# Tuning a minibinder against TsaE

The target was TsaE from Candidatus Woesebacteria, a protein of tRNA threonylcarbamoyladenosine biosynthesis. The site combined a largely hydrophobic loop, flanked by basic residues, with a short strand and an acidic helical patch.

Target sequence: MEIFTKSAAETKEAGKRFANDLIKSEKTHLTAALIGDLGSGKTTFVQGFAECLGINQRILSPTFILMRKYLVTNFPDRFKGLYHVDFYRIPENPHEEARNLGLFELWGQVGNIVLIEWGEKVKDLLPLDSYLVEFKHQGQGIRNIAVNTLKR

Starting 73-residue minibinder: MEEELTEEELELEELLGRMLYEETEEAEKTGDAEAALKTLEEMKPVILKLQSVNLYFAYRYYRRRLRRFRRRQ

All structures and binding outcomes described here were computed rather than measured.

In the starting model, the binder's first helix paired Glu7 with target Arg58 and Glu13 with target Arg68, while its Arg18 and Tyr21 rested on target Phe64. Its third helix laid Tyr61 across target Leu66, Glu97, Asn100 and Leu101, and presented its own Arg68 and Arg72 to target Glu96. Each round modified the best design so far, the parent sequence.

## Round 1: G17K/R18A

G17K/R18A was predicted to impair binding severely. Binder Gly17 had grazed target Phe64 and Ile65, with its neighbour Arg18 lying on Phe64. The variant could not be placed reliably, so no new contacts could be read. Lysine may have crowded the loop, or alanine may have given up useful packing.

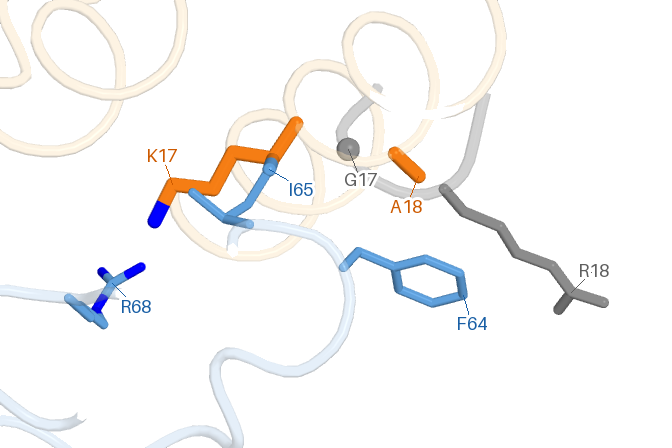
G17K/R18A near target Phe64, Ile65 and Arg68, with old side chains gray, new ones orange and target residues blue. In every panel, a dashed line is a polar contact in that particular model; some don't hold up in repeat predictions, and the text doesn't count them.

## Round 2: E3Y/E4V/E7D/E13D

E3Y/E4V/E7D/E13D was predicted to improve binding and became the parent sequence. Binder Asp7 and Asp13 kept the salt bridges to target Arg58 and Arg68, respectively, and now packed against them too. Binder Leu10 gained contact with target Leu60 and Arg68, and binder Glu11 paired with target Arg58. The shorter acids perhaps let the helix sit closer, though no substitution was isolated.

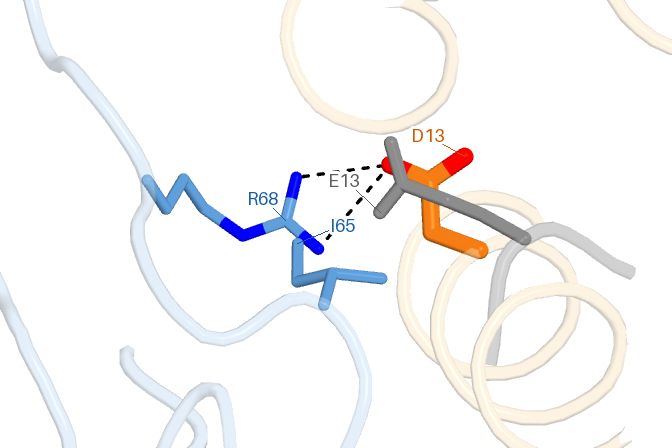
E13D beside target Ile65 and Arg68.

## Round 3: G17A/R18K

Binding was predicted to improve with G17A/R18K, and both substitutions were carried forward. Binder Ala17 settled onto target Phe64 and Ile65, which glycine had only brushed, while binder Lys18 preserved the Phe64 contact. Binder Glu14 also gained a salt bridge to target Arg68. A methyl group plausibly filled a space too tight for lysine, and alanine generally stabilizes helices better than glycine.

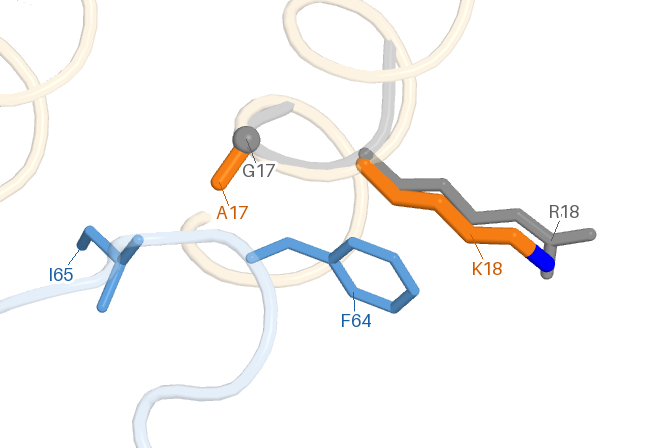
G17A/R18K with target Phe64 and Ile65.

## Round 4: L5I/D13E/K18Q/Y61N

L5I/D13E/K18Q/Y61N was predicted to diminish binding sharply. Binder Asn61 still hydrogen-bonded to target Glu97 but lacked the tyrosine's packing against Leu66, Asn100 and Leu101. Binder residue 5 also lost its backbone hydrogen bond to target Gln57. Removing the ring was a likely cost, though the other substitutions may have contributed.

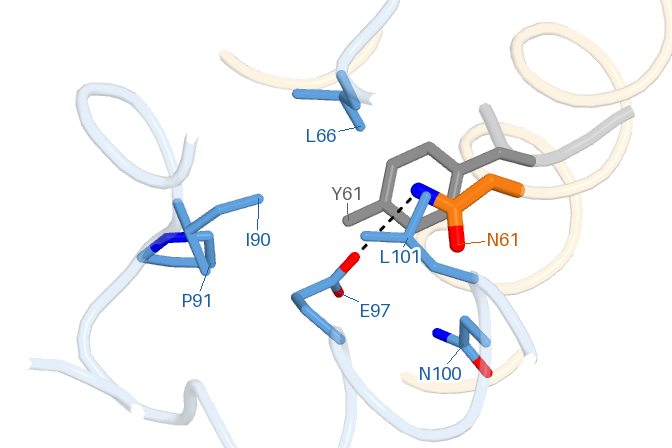
Y61N among target Leu66, Glu97, Asn100 and Leu101.

## Round 5: D13E/K18L

The pair D13E/K18L was predicted to impair binding greatly. Both side chains kept their target partners, Ile65 and Arg68 for residue 13 and Phe64 for residue 18, so local contacts did not explain the drop. Farther away, the binder's N-terminal loop lost contacts with target Gln57, Lys69 and Leu71, possibly reflecting a shifted fit.

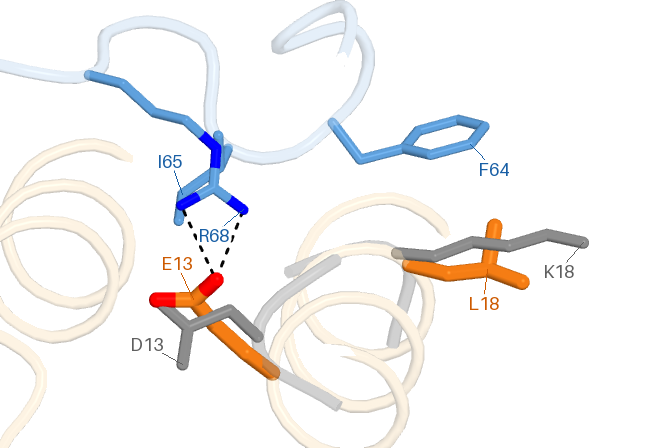
D13E/K18L alongside target Phe64, Ile65 and Arg68.

## Round 6: D7E/D13E/E14M/E34D

With D7E/D13E/E14M/E34D, predicted binding diminished. Binder Met14 reached target Leu60, abandoning the glutamate's contacts with Ile65 and Arg68, and binder Glu11 lost its bridge to target Arg58. Binder residue 34 stayed off the interface. Lengthening the two acids in the first helix may have undone part of the gain from round 2.

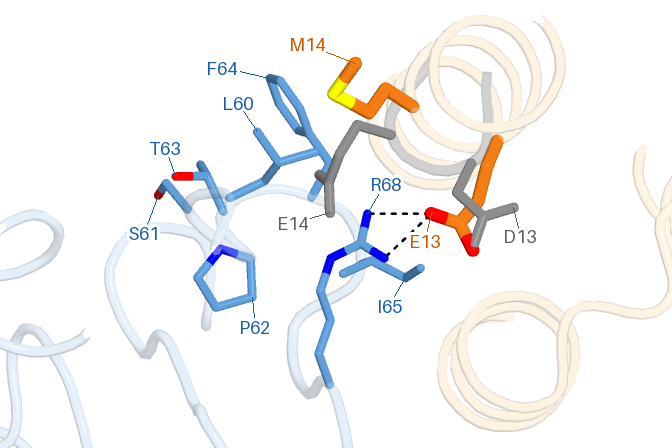
E14M and D13E by the target's Leu60–Ile65 loop and Arg68.

## Round 7: D13Q/Y61E

D13Q/Y61E was predicted to impair binding heavily. Binder Gln13 offered target Arg68 a hydrogen bond in place of a salt bridge. Binder Glu61 still touched target Leu66 but left Asn100 and Leu101 and brought a negative charge close to Glu97. Lost packing and poorer charge matching were both plausible causes.

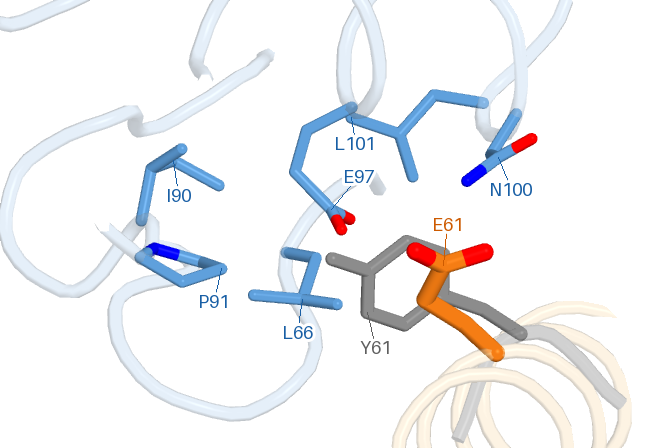
Y61E with target Leu66, Glu97, Asn100 and Leu101.

## Round 8: D7E/R64G

D7E/R64G left predicted binding essentially unchanged, and the parent sequence was kept. Binder Glu7 added a salt bridge to the existing contact with target Arg58, while binder Gly64 lost the arginine's hydrogen bond to the backbone of target Asn100. Either both effects were small or they cancelled.

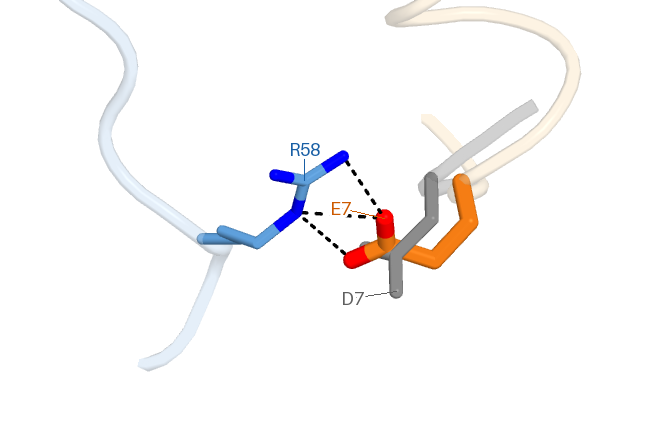
D7E next to target Arg58.

## Round 9: Y3N/V4Q/E14F/N54E

Predicted binding held about level with Y3N/V4Q/E14F/N54E, which was not adopted. Binder Phe14 lay against target Leu60 and Phe64 instead of pairing with Arg68, and binder Glu54 formed its own bridge to that arginine. Binder Asn3 shed most of the tyrosine's contacts, but its neighbour Gln4 packed against target Gln57 and Leu71. Gains may have offset losses in both regions.

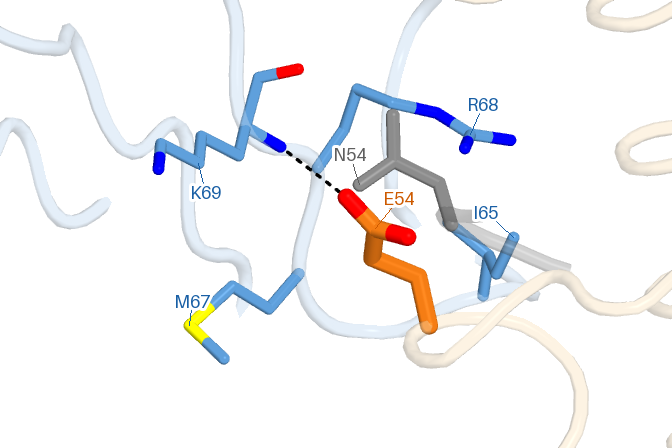
N54E near target Ile65, Met67, Arg68 and Lys69.

## Round 10: Y3H/E14N/Y21H/R64L

Y3H/E14N/Y21H/R64L was predicted to diminish binding steeply. Binder His3 only skimmed target Gln57, where tyrosine had also engaged Lys69 and Leu71, and binder Asn14 reduced the salt bridge with target Arg68 to a hydrogen bond. Binder His21 kept target Phe64 and Arg89, while binder Leu64 touched target Asn100 without the former hydrogen bond. Several modest losses may have added up.

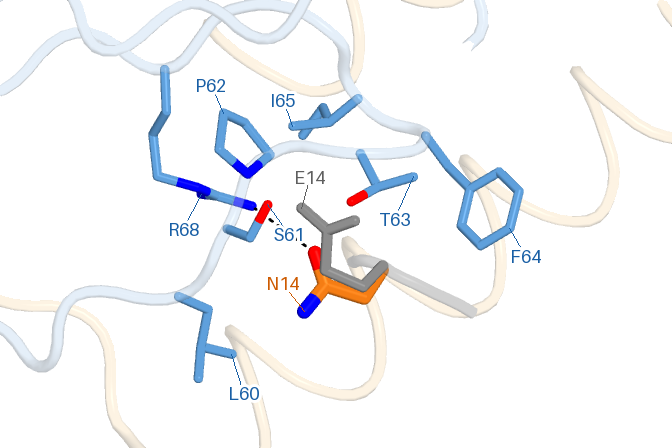
E14N beside the target's Leu60–Ile65 loop and Arg68.

## Round 11: L10F/E14Y/R68T/R72P

Together, L10F/E14Y/R68T/R72P were predicted to impair binding severely. Binder Phe10 left target Gln57 and Arg58 for Ile65, and binder Tyr14 spread along the target loop, giving up its salt bridge. Binder Thr68 and Pro72 made no lasting contact, erasing the bridges to target Glu96 and Glu97. The new aromatic contacts apparently could not repay the lost charge pairs, and proline may also have frayed the helix end.

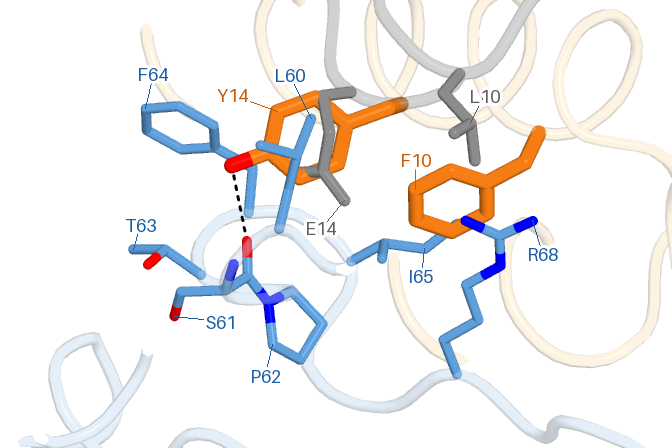
E14Y and L10F with the target's Leu60–Ile65 loop and Arg68.

## Round 12: L10V/E11D/L55I/R64Y

L10V/E11D/L55I/R64Y greatly diminished predicted binding. Binder Leu10 had contacted target Gln57, Arg58 and Arg68, and binder Glu11 had paired with that Arg58. Neither shorter replacement held a steady contact, suggesting that reach mattered here. Binder residue 55 remained marginal, and binder Tyr64 leaned on target Asn100 in place of a hydrogen bond.

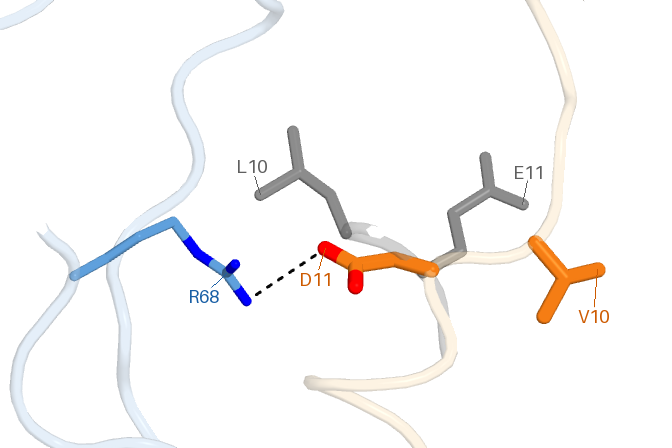
L10V/E11D near target Arg68, with the old binder laid onto the new pose.

## Round 13: D7E/E14R/K18R/L55I

D7E/E14R/K18R/L55I was predicted to impair binding strongly. Binder Arg14 reached target Leu60 but lost the bridge to Arg68 and sat close to the like-charged Arg58. Binder Glu7, Arg18 and Ile55 engaged target Arg58, Phe64 and Ile65, respectively, leaving charge reversal beside a basic surface as the likeliest explanation.

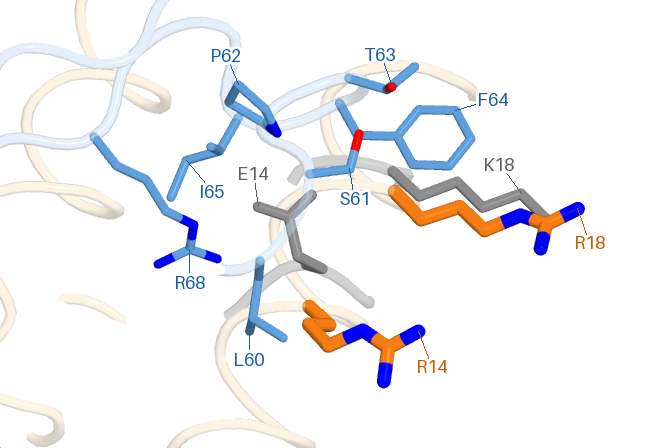
E14R/K18R along the target's Leu60–Ile65 loop and Arg68.

## Round 14: V4D/E14M

V4D/E14M made little difference to predicted binding, so the parent sequence stood. Binder residue 4 still only grazed target Gln57. Binder Met14 traded target Ile65 and Arg68 for Leu60, suggesting that hydrophobic packing could stand in for this salt bridge. The backbone hydrogen bond from binder Leu5 to target Gln57 disappeared without evident cost.

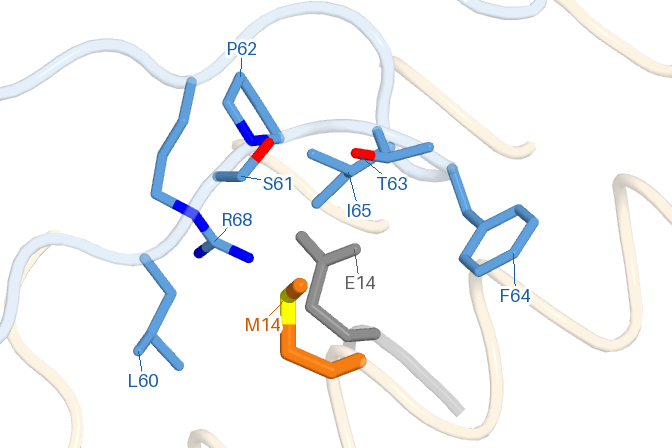
E14M by the target's Leu60–Ile65 loop and Arg68.

## Round 15: D7E/E14M/L15R/F57N

The combination D7E/E14M/L15R/F57N was predicted to diminish binding. Binder Glu7 and Met14 met target Arg58 and Leu60, as in rounds that had tolerated them, and binder residue 15 stayed out of contact. Binder Asn57 lost the phenylalanine's hold on target Met67 and Leu101, which made the missing ring the leading suspect.

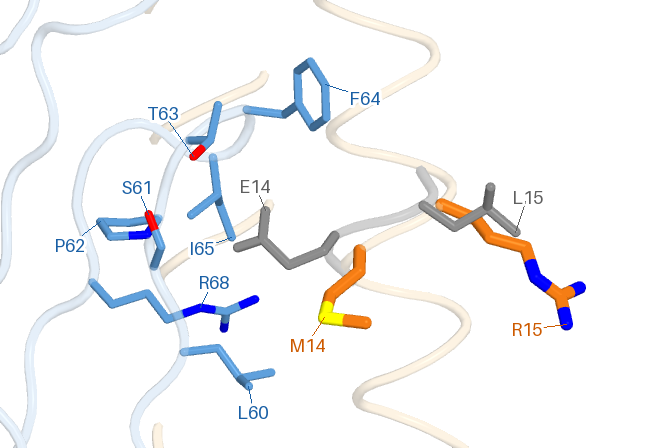
E14M/L15R with the target's Leu60–Ile65 loop and Arg68.

## Round 16: Y3E/D7E/D13E/A17G

Y3E/D7E/D13E/A17G, which restored four starting residues, was predicted to impair binding severely. Binder Glu3 lost target Gln57, Lys69 and Leu71, and binder Gly17 scarcely reached target Phe64 and Ile65. Binder Glu7 and Glu13 both formed salt bridges, suggesting that charge pairing was insufficient without close packing around it.

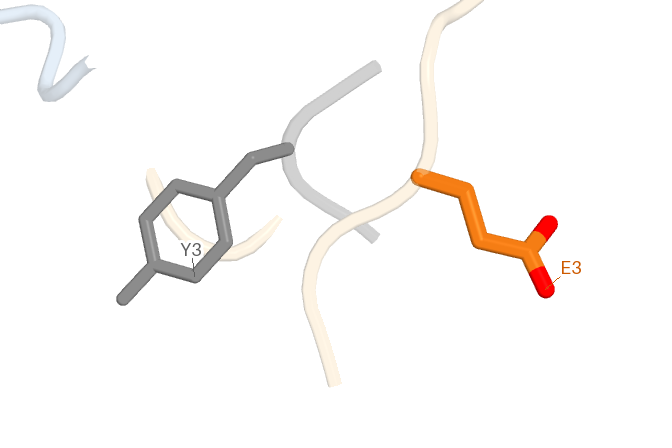
Y3E with the old binder laid onto the new pose and no target residue close enough to draw.

## The final design

The best design came from round 3 and carried E3Y/E4V/E7D/E13D/G17A/R18K. Together these substitutions were predicted to boost binding greatly over the start, with a confidently modelled interface.

Final sequence: MEYVLTDEELELDELLAKMLYEETEEAEKTGDAEAALKTLEEMKPVILKLQSVNLYFAYRYYRRRLRRFRRRQ

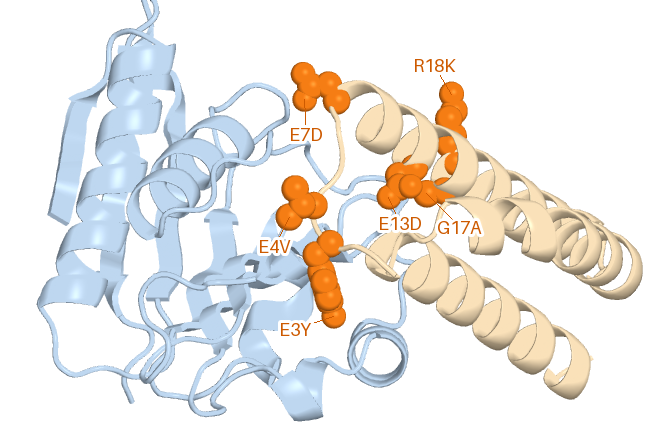
The final complex, with the target pale blue, the binder pale orange and side chains that differ from the start as orange spheres.

## What TsaE wants from a binder

The predictions favored an acidic first helix facing target Arg58 and Arg68, built from binder Asp7, Glu11 and Asp13 around Leu10. Every replacement of binder Asp13 fared worse, though none was tested alone. Binder position 14 accepted glutamate, methionine or phenylalanine in suitable combinations. Over target Phe64 and Ile65, the preferred binder had a small Ala17, with Lys18 and Tyr21 adding contact to that phenylalanine.

On the third helix, the models favored aromatic binder residues at 57 and 61 against target Leu66, Met67 and Leu101, and binder arginines at 68 and 72 opposite target Glu96 and Glu97.

Because substitutions came in groups, the cautions are inferences. In the binder, the predictions argued against lysine or glycine at 17, positive charge at 14, shortening 10 and 11 together, small polar or acidic replacements for the rings at 57 and 61, and removing the arginines that faced the target's acidic patch.